The starting design is a 63-residue, three-helix minibinder against the ribosomal processing cysteine protease Prp from Peptoniphilaceae. Nothing here has been measured: structures and outcomes alike come from a predictive model.

Target: MTNIKIYKRDLNYMGFESKGHADYEDGEYDIVCAAISILTQTLYFNLIDNCNIADSSIDSKQDEGYLKILLKDNVENNEGVQNSFNFMIKGLELLKAQYSKYFKLEIMEVQ

Starting binder: SNEGAIIEIARYLAEENPKNLEDMIEAMERFIEERRENHPLDEETEEVLEVAELLLDTWRRAA

Here is the predicted structure of the unmutated complex.
Amino acid sequence: MTNIKIYKRDLNYMGFESKGHADYEDGEYDIVCAAISILTQTLYFNLIDNCNIADSSIDSKQDEGYLKILLKDNVENNEGVQNSFNFMIKGLELLKAQYSKYFKLEIMEVQ
Amino acid sequence: SNEGAIIEIARYLAEENPKNLEDMIEAMERFIEERRENHPLDEETEEVLEVAELLLDTWRRAA
Repeated sequence: MTNIKIYKRDLNYMGFESKGHADYEDGEYDIVCAAISILTQTLYFNLIDNCNIADSSIDSKQDEGYLKILLKDNVENNEGVQNSFNFMIKGLELLKAQYSKYFKLEIMEVQ
Repeated sequence: SNEGAIIEIARYLAEENPKNLEDMIEAMERFIEERRENHPLDEETEEVLEVAELLLDTWRRAA
């Protein structure tokens, strides 16, 4: 089971947290985990390379089966950034629709 | 199949987001390069790269 939380402040997505469990005997779960990892980490590269978000405006924490990204300094108030989040979120929604027993996806309002 | 499901998702993303597709191709290329350079070639990394190549190939064909 992978748990994904999408963080939203007002009208803008501003981060996410992905936390998973290894399932050694479930090859379908391994593919789902790979797809989640790809969608979430390509968001990071898109923010830096294509949205030109400075590393200093991104708080990130990564460990085995864990990734958290939080944007600071109101840099999320940017059309390119929001488009990047919408792309990832749509991919995660489609993945969940196919593989609903493998992860939860929820949107969390933050202050 | 699981590969077929991944390809279908990738096609949908490309079709619904034509303006972002080239940026996402570039971000995926960066992800693949970084994963190959900075991770051990274990089974987990091979699975991630295999799925990433499926997405990338699908997006390139749609571009």

The binder rests on a largely helical surface. Its first helix lies along target Lys90, Leu94 and Tyr99, its second crosses target Thr42 and Phe45, and its third covers target Ala34 and Ile38. Each trial mutates the baseline, the leading binder at that point, and is compared with it.

## Trial 1

M28N/V51L/L55F changes three binder residues touching target Ile38. Met28 also meets target Thr42, and Val51 target Ala34 and Ala35. Predicted binding is essentially unchanged, and the baseline stays. Asn28 only grazes its neighbours, while Leu51 and Phe55 keep the old contacts, suggesting room for larger hydrophobic groups there.

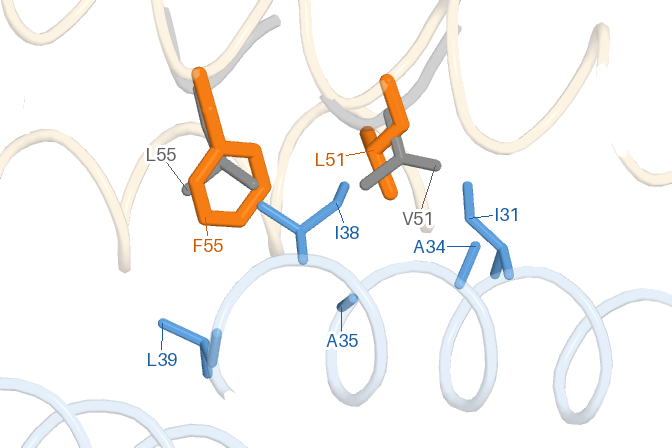
V51L and L55F near target Ala34, Ala35 and Ile38, with old side chains gray, new ones orange and target residues blue. These views use one predicted model apiece and draw its polar contacts as dashes; a bond that most other predictions lack is treated as absent in the text.

## Trial 2

In D23A/A27T/M28F, Asp23 starts with a backbone hydrogen bond to target Asn50, Ala27 against target Thr42, Phe45 and Asn46, and Met28 against target Ile38 and Thr42. The variant ranks far worse. The hydrogen bond disappears and Thr27 retains only target Thr42. Added bulk may keep the second helix from seating closely.

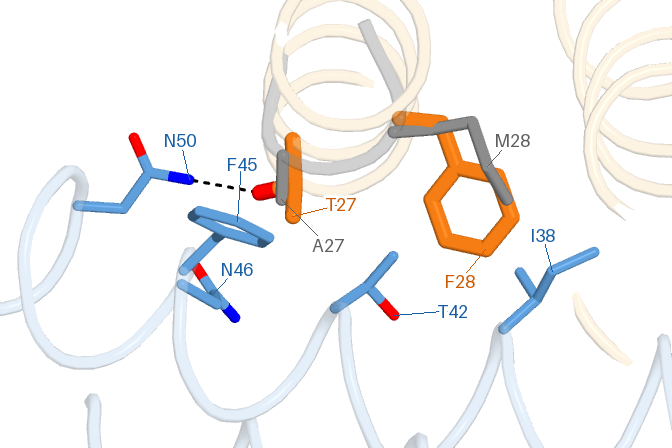
A27T and M28F beside target Ile38, Thr42 and Phe45.

## Trial 3

E8V/L13H/F31Y replaces Glu8, which brushes target Gln98; Leu13, against target Phe87, Lys90, Gly91 and Leu94; and Phe31, against target Ile38, Gln41, Thr42 and Phe45. It comes out far behind in the prediction. The binder shifts, His13 merely skims target Thr42, and Val8 and Tyr31 hold nothing. Burying polar groups at 13 and 31 is probably costly.

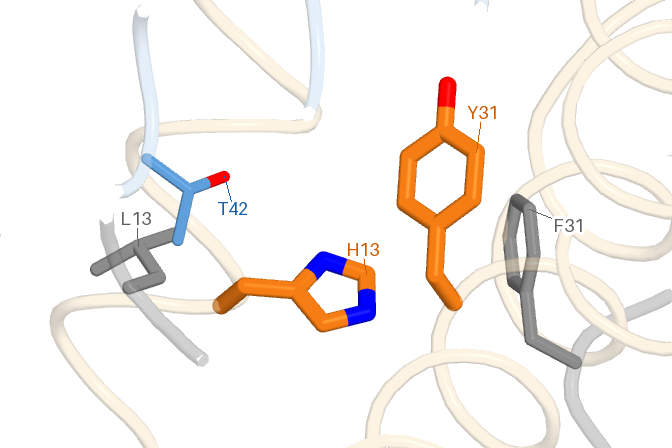
L13H and F31Y with target Thr42, the old binder overlaid on the new pose.

## Trial 4

A27Y/E34M/V51Y alters Ala27 and Glu34, both touching target Phe45, and Val51, over target Ala34, Ala35 and Ile38. By the model, this variant is much less likely to bind, and it cannot be placed reliably. Either tyrosine may overfill a space that held a small side chain.

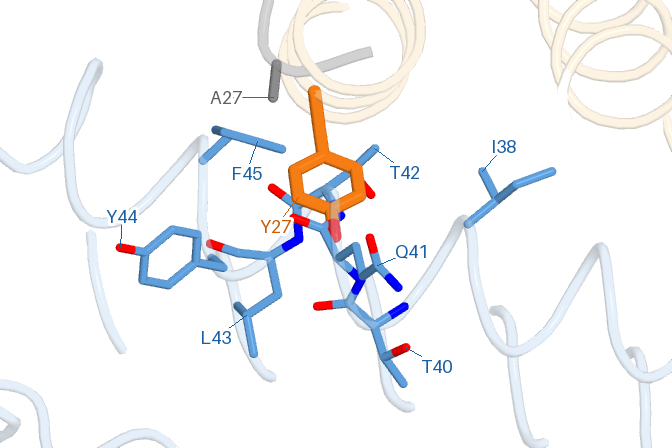
A27Y overlaid on the earlier pose, near target Gln41, Thr42 and Phe45.

## Trial 5

Before I6F/R35K/E47A, Ile6 contacts target Ile31, Arg35 hydrogen-bonds to target Ser37 and Gln41, and Glu47 grazes target Asp30, Ile31 and Ala34. The ranking hardly moves, so the baseline stands. Phe6 adds target Ala35, Leu95 and Tyr99, while Lys35 loses the hydrogen bonds and Ala47 contributes little. Gains and losses may cancel.

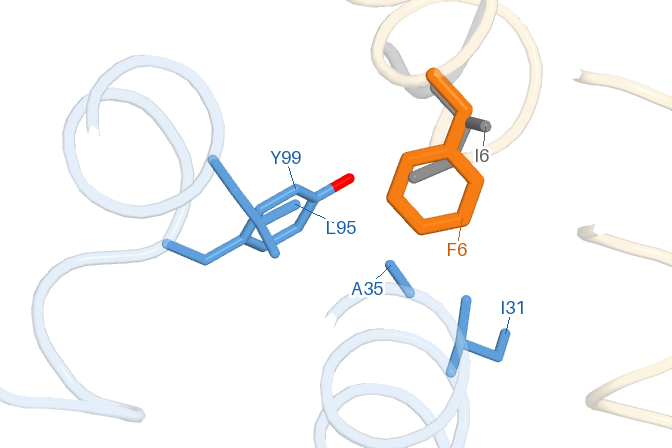
I6F among target Ile31, Ala35, Leu95 and Tyr99.

## Trial 6

Y12E/E47I/R61E changes Tyr12, against target Lys90 and Leu94; Glu47, close to target Asp30; and Arg61, which has no lasting target contact. Predicted binding is improved, and all three mutations enter the baseline. Glu12 retains target Leu94, Ile47 settles against target Asp30, and Glu61 remains free. Removing a negative charge beside that aspartate may help, but Ala47 also did so without a net gain, and the credit cannot be divided.

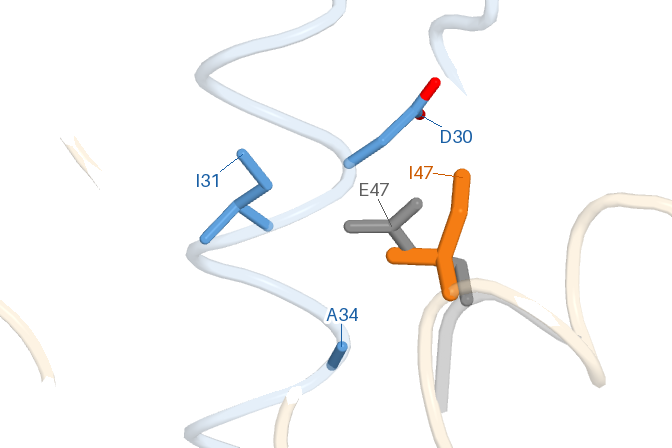
E47I beside target Asp30, Ile31 and Ala34.

## Trial 7

G4E/M28A/V48I involves Gly4, which has no regular partner, and Met28 and Val48, which both touch target Ile38. The variant ranks much worse. The binder docks differently, with all three positions disengaged. Alanine may leave a cavity or isoleucine may crowd the interface, but the contacts do not settle it.

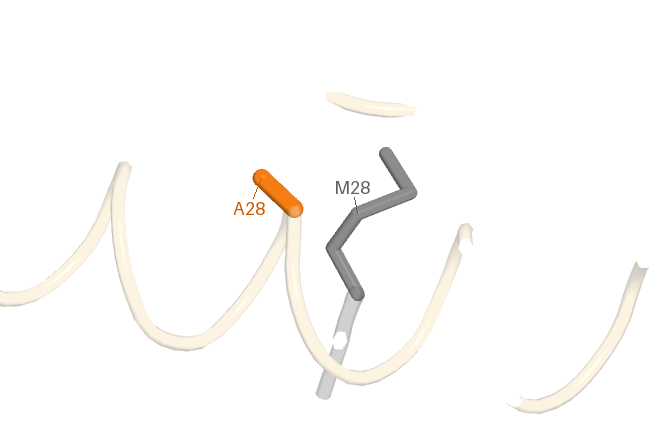
M28A, with the old binder overlaid on the new pose and no target residue close enough to draw.

## Trial 8

E26W/E34R/R35Y replaces Glu26, lightly touching target Asn50; Glu34, against target Phe45; and Arg35, now only skimming target Ser37 and Gln41. The prediction is about level, and nothing is carried forward. Trp26 grazes target Asp49 and Asn50, and Tyr35 finds no partner. Arg34 keeps target Phe45, so that contact probably depends little on charge.

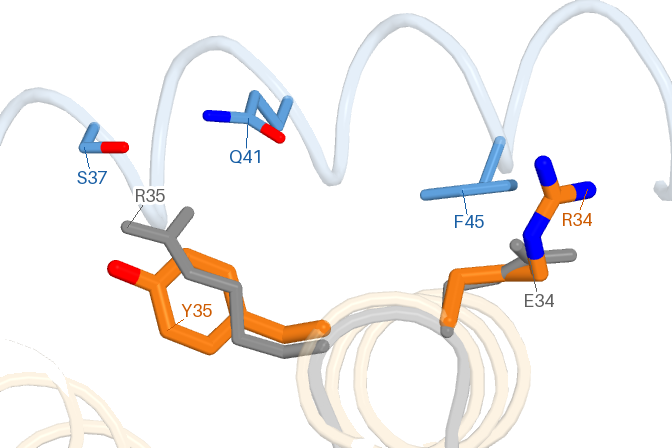
E34R and R35Y near target Ser37, Gln41 and Phe45.

## Trial 9

I6H/R35Q/V51L revisits Ile6 at target Ile31, Arg35 near target Ser37 and Gln41, and Val51 at target Ala34, Ala35 and Ile38. Predicted binding is sharply reduced. In a changed pose, His6 meets target Ala34 and Ser37, Gln35 disengages, and Leu51 loses target Ala35. Because Leu51 and other residues at 35 were tolerated, the polar histidine is the likeliest cause.

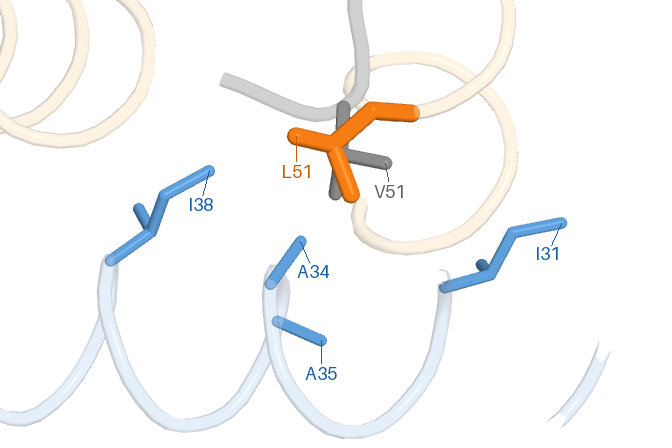
V51L near target Ala34, Ala35 and Ile38.

## Trial 10

E8R/N20V/M28Q changes Glu8, now hydrogen-bonded to target Gln98; Asn20, brushing target Asn83 and Phe87; and Met28, against target Ile38 and Thr42. It ranks about the same and is not kept. Arg8 loses its bond, Val20 makes firmer contact with both neighbours, and Gln28 hydrogen-bonds to target Thr42. Position 28 apparently accepts a mid-sized polar group.

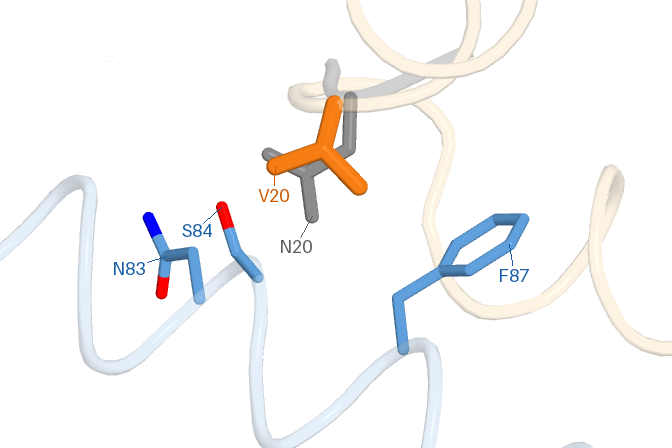
N20V beside target Asn83, Ser84 and Phe87.

## Trial 11

In A5T/L13V/R30L, Ala5 begins against target Tyr99, and Leu13 against target Phe87, Lys90 and Gly91. Arg30 lies on target Phe45 and forms a salt bridge with target Asp49. The variant is predicted to bind far more weakly. The binder relocates, Val13 meets target Thr42, and Thr5 and Leu30 lose contact. Valine's shorter reach and the missing charge pair could both matter.

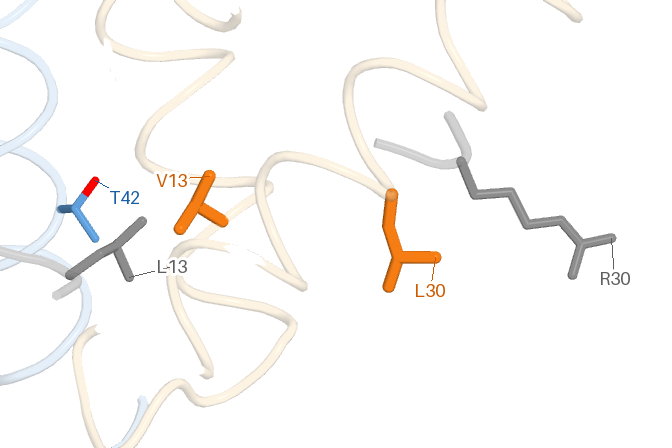
L13V and R30L with target Thr42, the old binder overlaid on the new pose.

## Trial 12

L13Y/I47V/W59R alters Leu13 and Trp59, which both touch target Phe87, and Ile47, at target Asp30. It falls far behind in the prediction, with no dependable placement. Tyrosine may be too large beside target Gly91, and arginine brings charge to an aromatic contact.

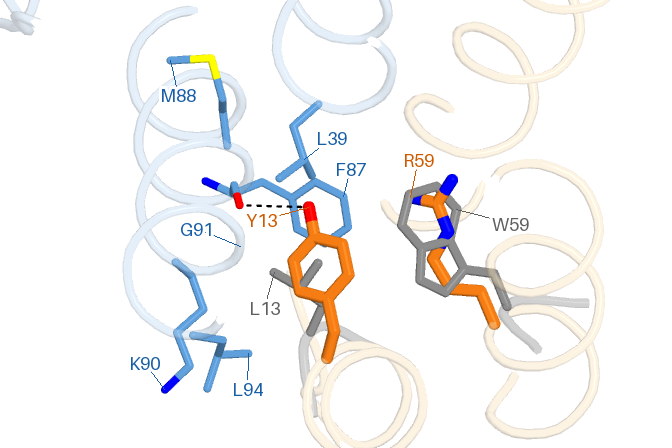
L13Y and W59R around target Phe87, Lys90 and Gly91.

## Trial 13

N17M/N20S/I47E changes loop residue Asn17, against target Phe87; Asn20, grazing target Asn83 and Phe87; and Ile47, at target Asp30. The model finds binding much less likely. The binder takes another position, with Met17 at target Asn50 and the other two disengaged. Restored Glu47 may repel target Asp30, though the starting design held its pose with it.

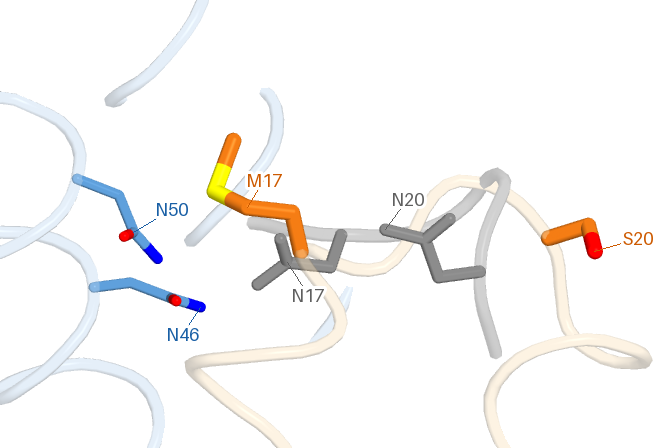
N17M and N20S near target Asn46 and Asn50, the old binder overlaid on the new pose.

## Trial 14

M24I/F31Q/R35K replaces Met24, touching target Thr42, Asn46 and Phe87; Phe31, spanning target Ile38 to Phe45; and the lightly engaged Arg35. The ranking is far worse. All three lose contact as the binder moves. Lys35 was tolerated earlier, which points to the lost ring at 31 or the branched residue at 24.

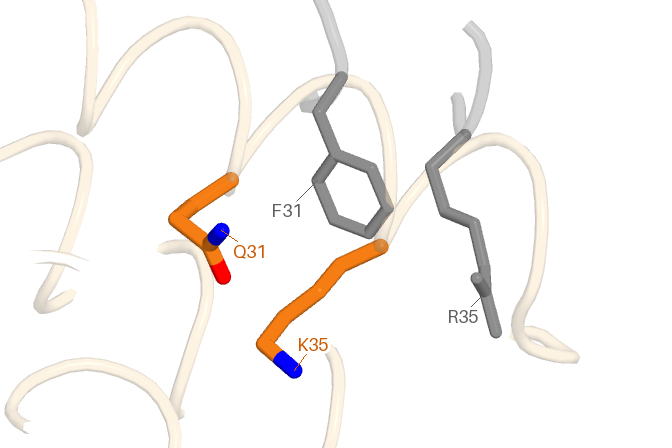
F31Q and R35K, with the old binder overlaid on the new pose and no target residue close enough to draw.

## Trial 15

N17P/R30E/R35Y changes Asn17 at target Phe87, Arg30 at target Phe45 and Asp49, and Arg35 near target Ser37 and Gln41. Predicted binding drops steeply. In a different pose, Pro17 meets target Asn50, while Glu30 and Tyr35 have no partners. The charge reversal probably repels target Asp49, and proline may distort the loop.

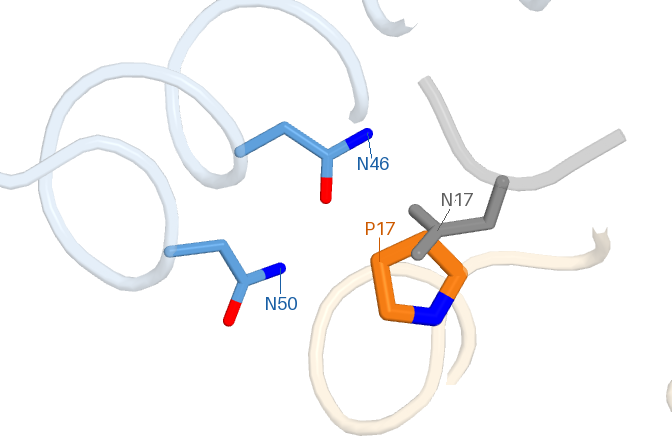
N17P near target Asn46 and Asn50, the old binder overlaid on the new pose.

## Trial 16

N17M/N20M/L55M replaces Asn17 and Asn20, beside target Phe87, and Leu55, against target Ile38. The variant comes out ahead in the prediction and becomes the baseline. Met17 contacts target Asn86 and Phe87, Met20 reaches target Asn83, Ser84 and Phe87, and Met55 only brushes target Ile38 and Leu39. Binder Glu16 also gains target Lys90. Flexible nonpolar chains plausibly cover the aromatic ring better, but Met17 also appeared in trial 13, so its value seems to depend on the accompanying mutations.

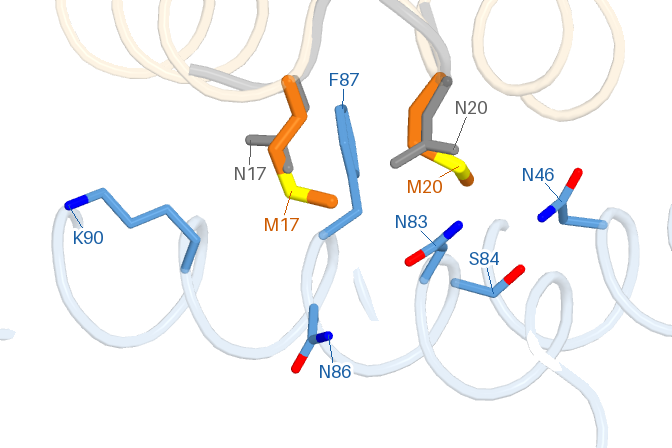
N17M and N20M around target Asn83, Ser84, Asn86 and Phe87.

## Trial 17

E16D/E34R/R35K changes Glu16 at target Lys90, Glu34 at target Phe45, and Arg35, again hydrogen-bonded to target Ser37 and Gln41. Predicted binding is about the same, and the baseline is retained. Asp16 forms a salt bridge with target Lys90, Arg34 keeps its contact, and Lys35 loses the hydrogen bonds. These polar changes may offset each other or simply matter little.

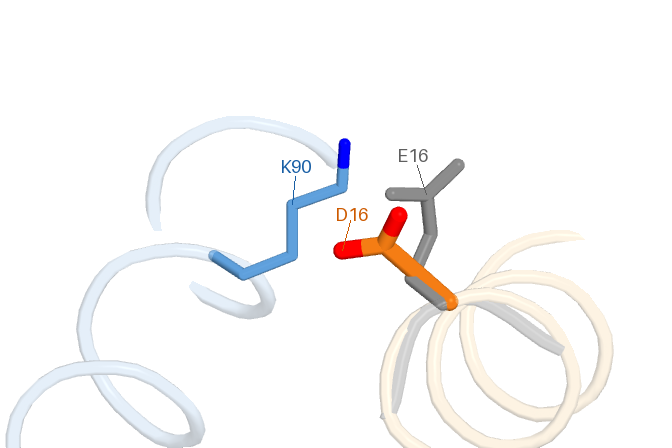
E16D beside target Lys90.

## What the predictions favor

The best design, from trial 16, carries Y12E/N17M/N20M/E47I/L55M/R61E. It ranks far better than the start, with a confidently predicted interface.

Final binder: SNEGAIIEIARELAEEMPKMLEDMIEAMERFIEERRENHPLDEETEIVLEVAELMLDTWREAA

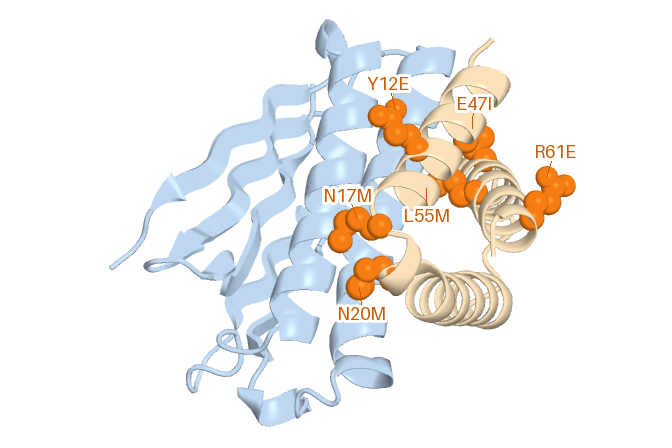
The final complex, with the target pale blue, the binder pale orange and the changed side chains as orange spheres.

Because mutations came in groups, each position's preference is an inference. The predictions favor hydrophobic cover around target Phe87, from binder Leu13, Met17, Met20, Met24 and Trp59. They also favor binder Phe31 and a small Ala27 against target Thr42 and Phe45, and nonpolar side chains at binder positions 48 and 51 over target Ile38. At the edges, they favor binder Arg30 opposite target Asp49, Ile47 beside target Asp30, and a hydrophobic residue at 6 against target Ile31.

Binder position 34 tolerates arginine, 35 lysine or tyrosine, and 28 asparagine or glutamine. The changes to avoid are added bulk at 27, polar groups at 6 or 31, resizing Leu13 and removing the positive charge at 30, since every variant carrying one ranks far worse.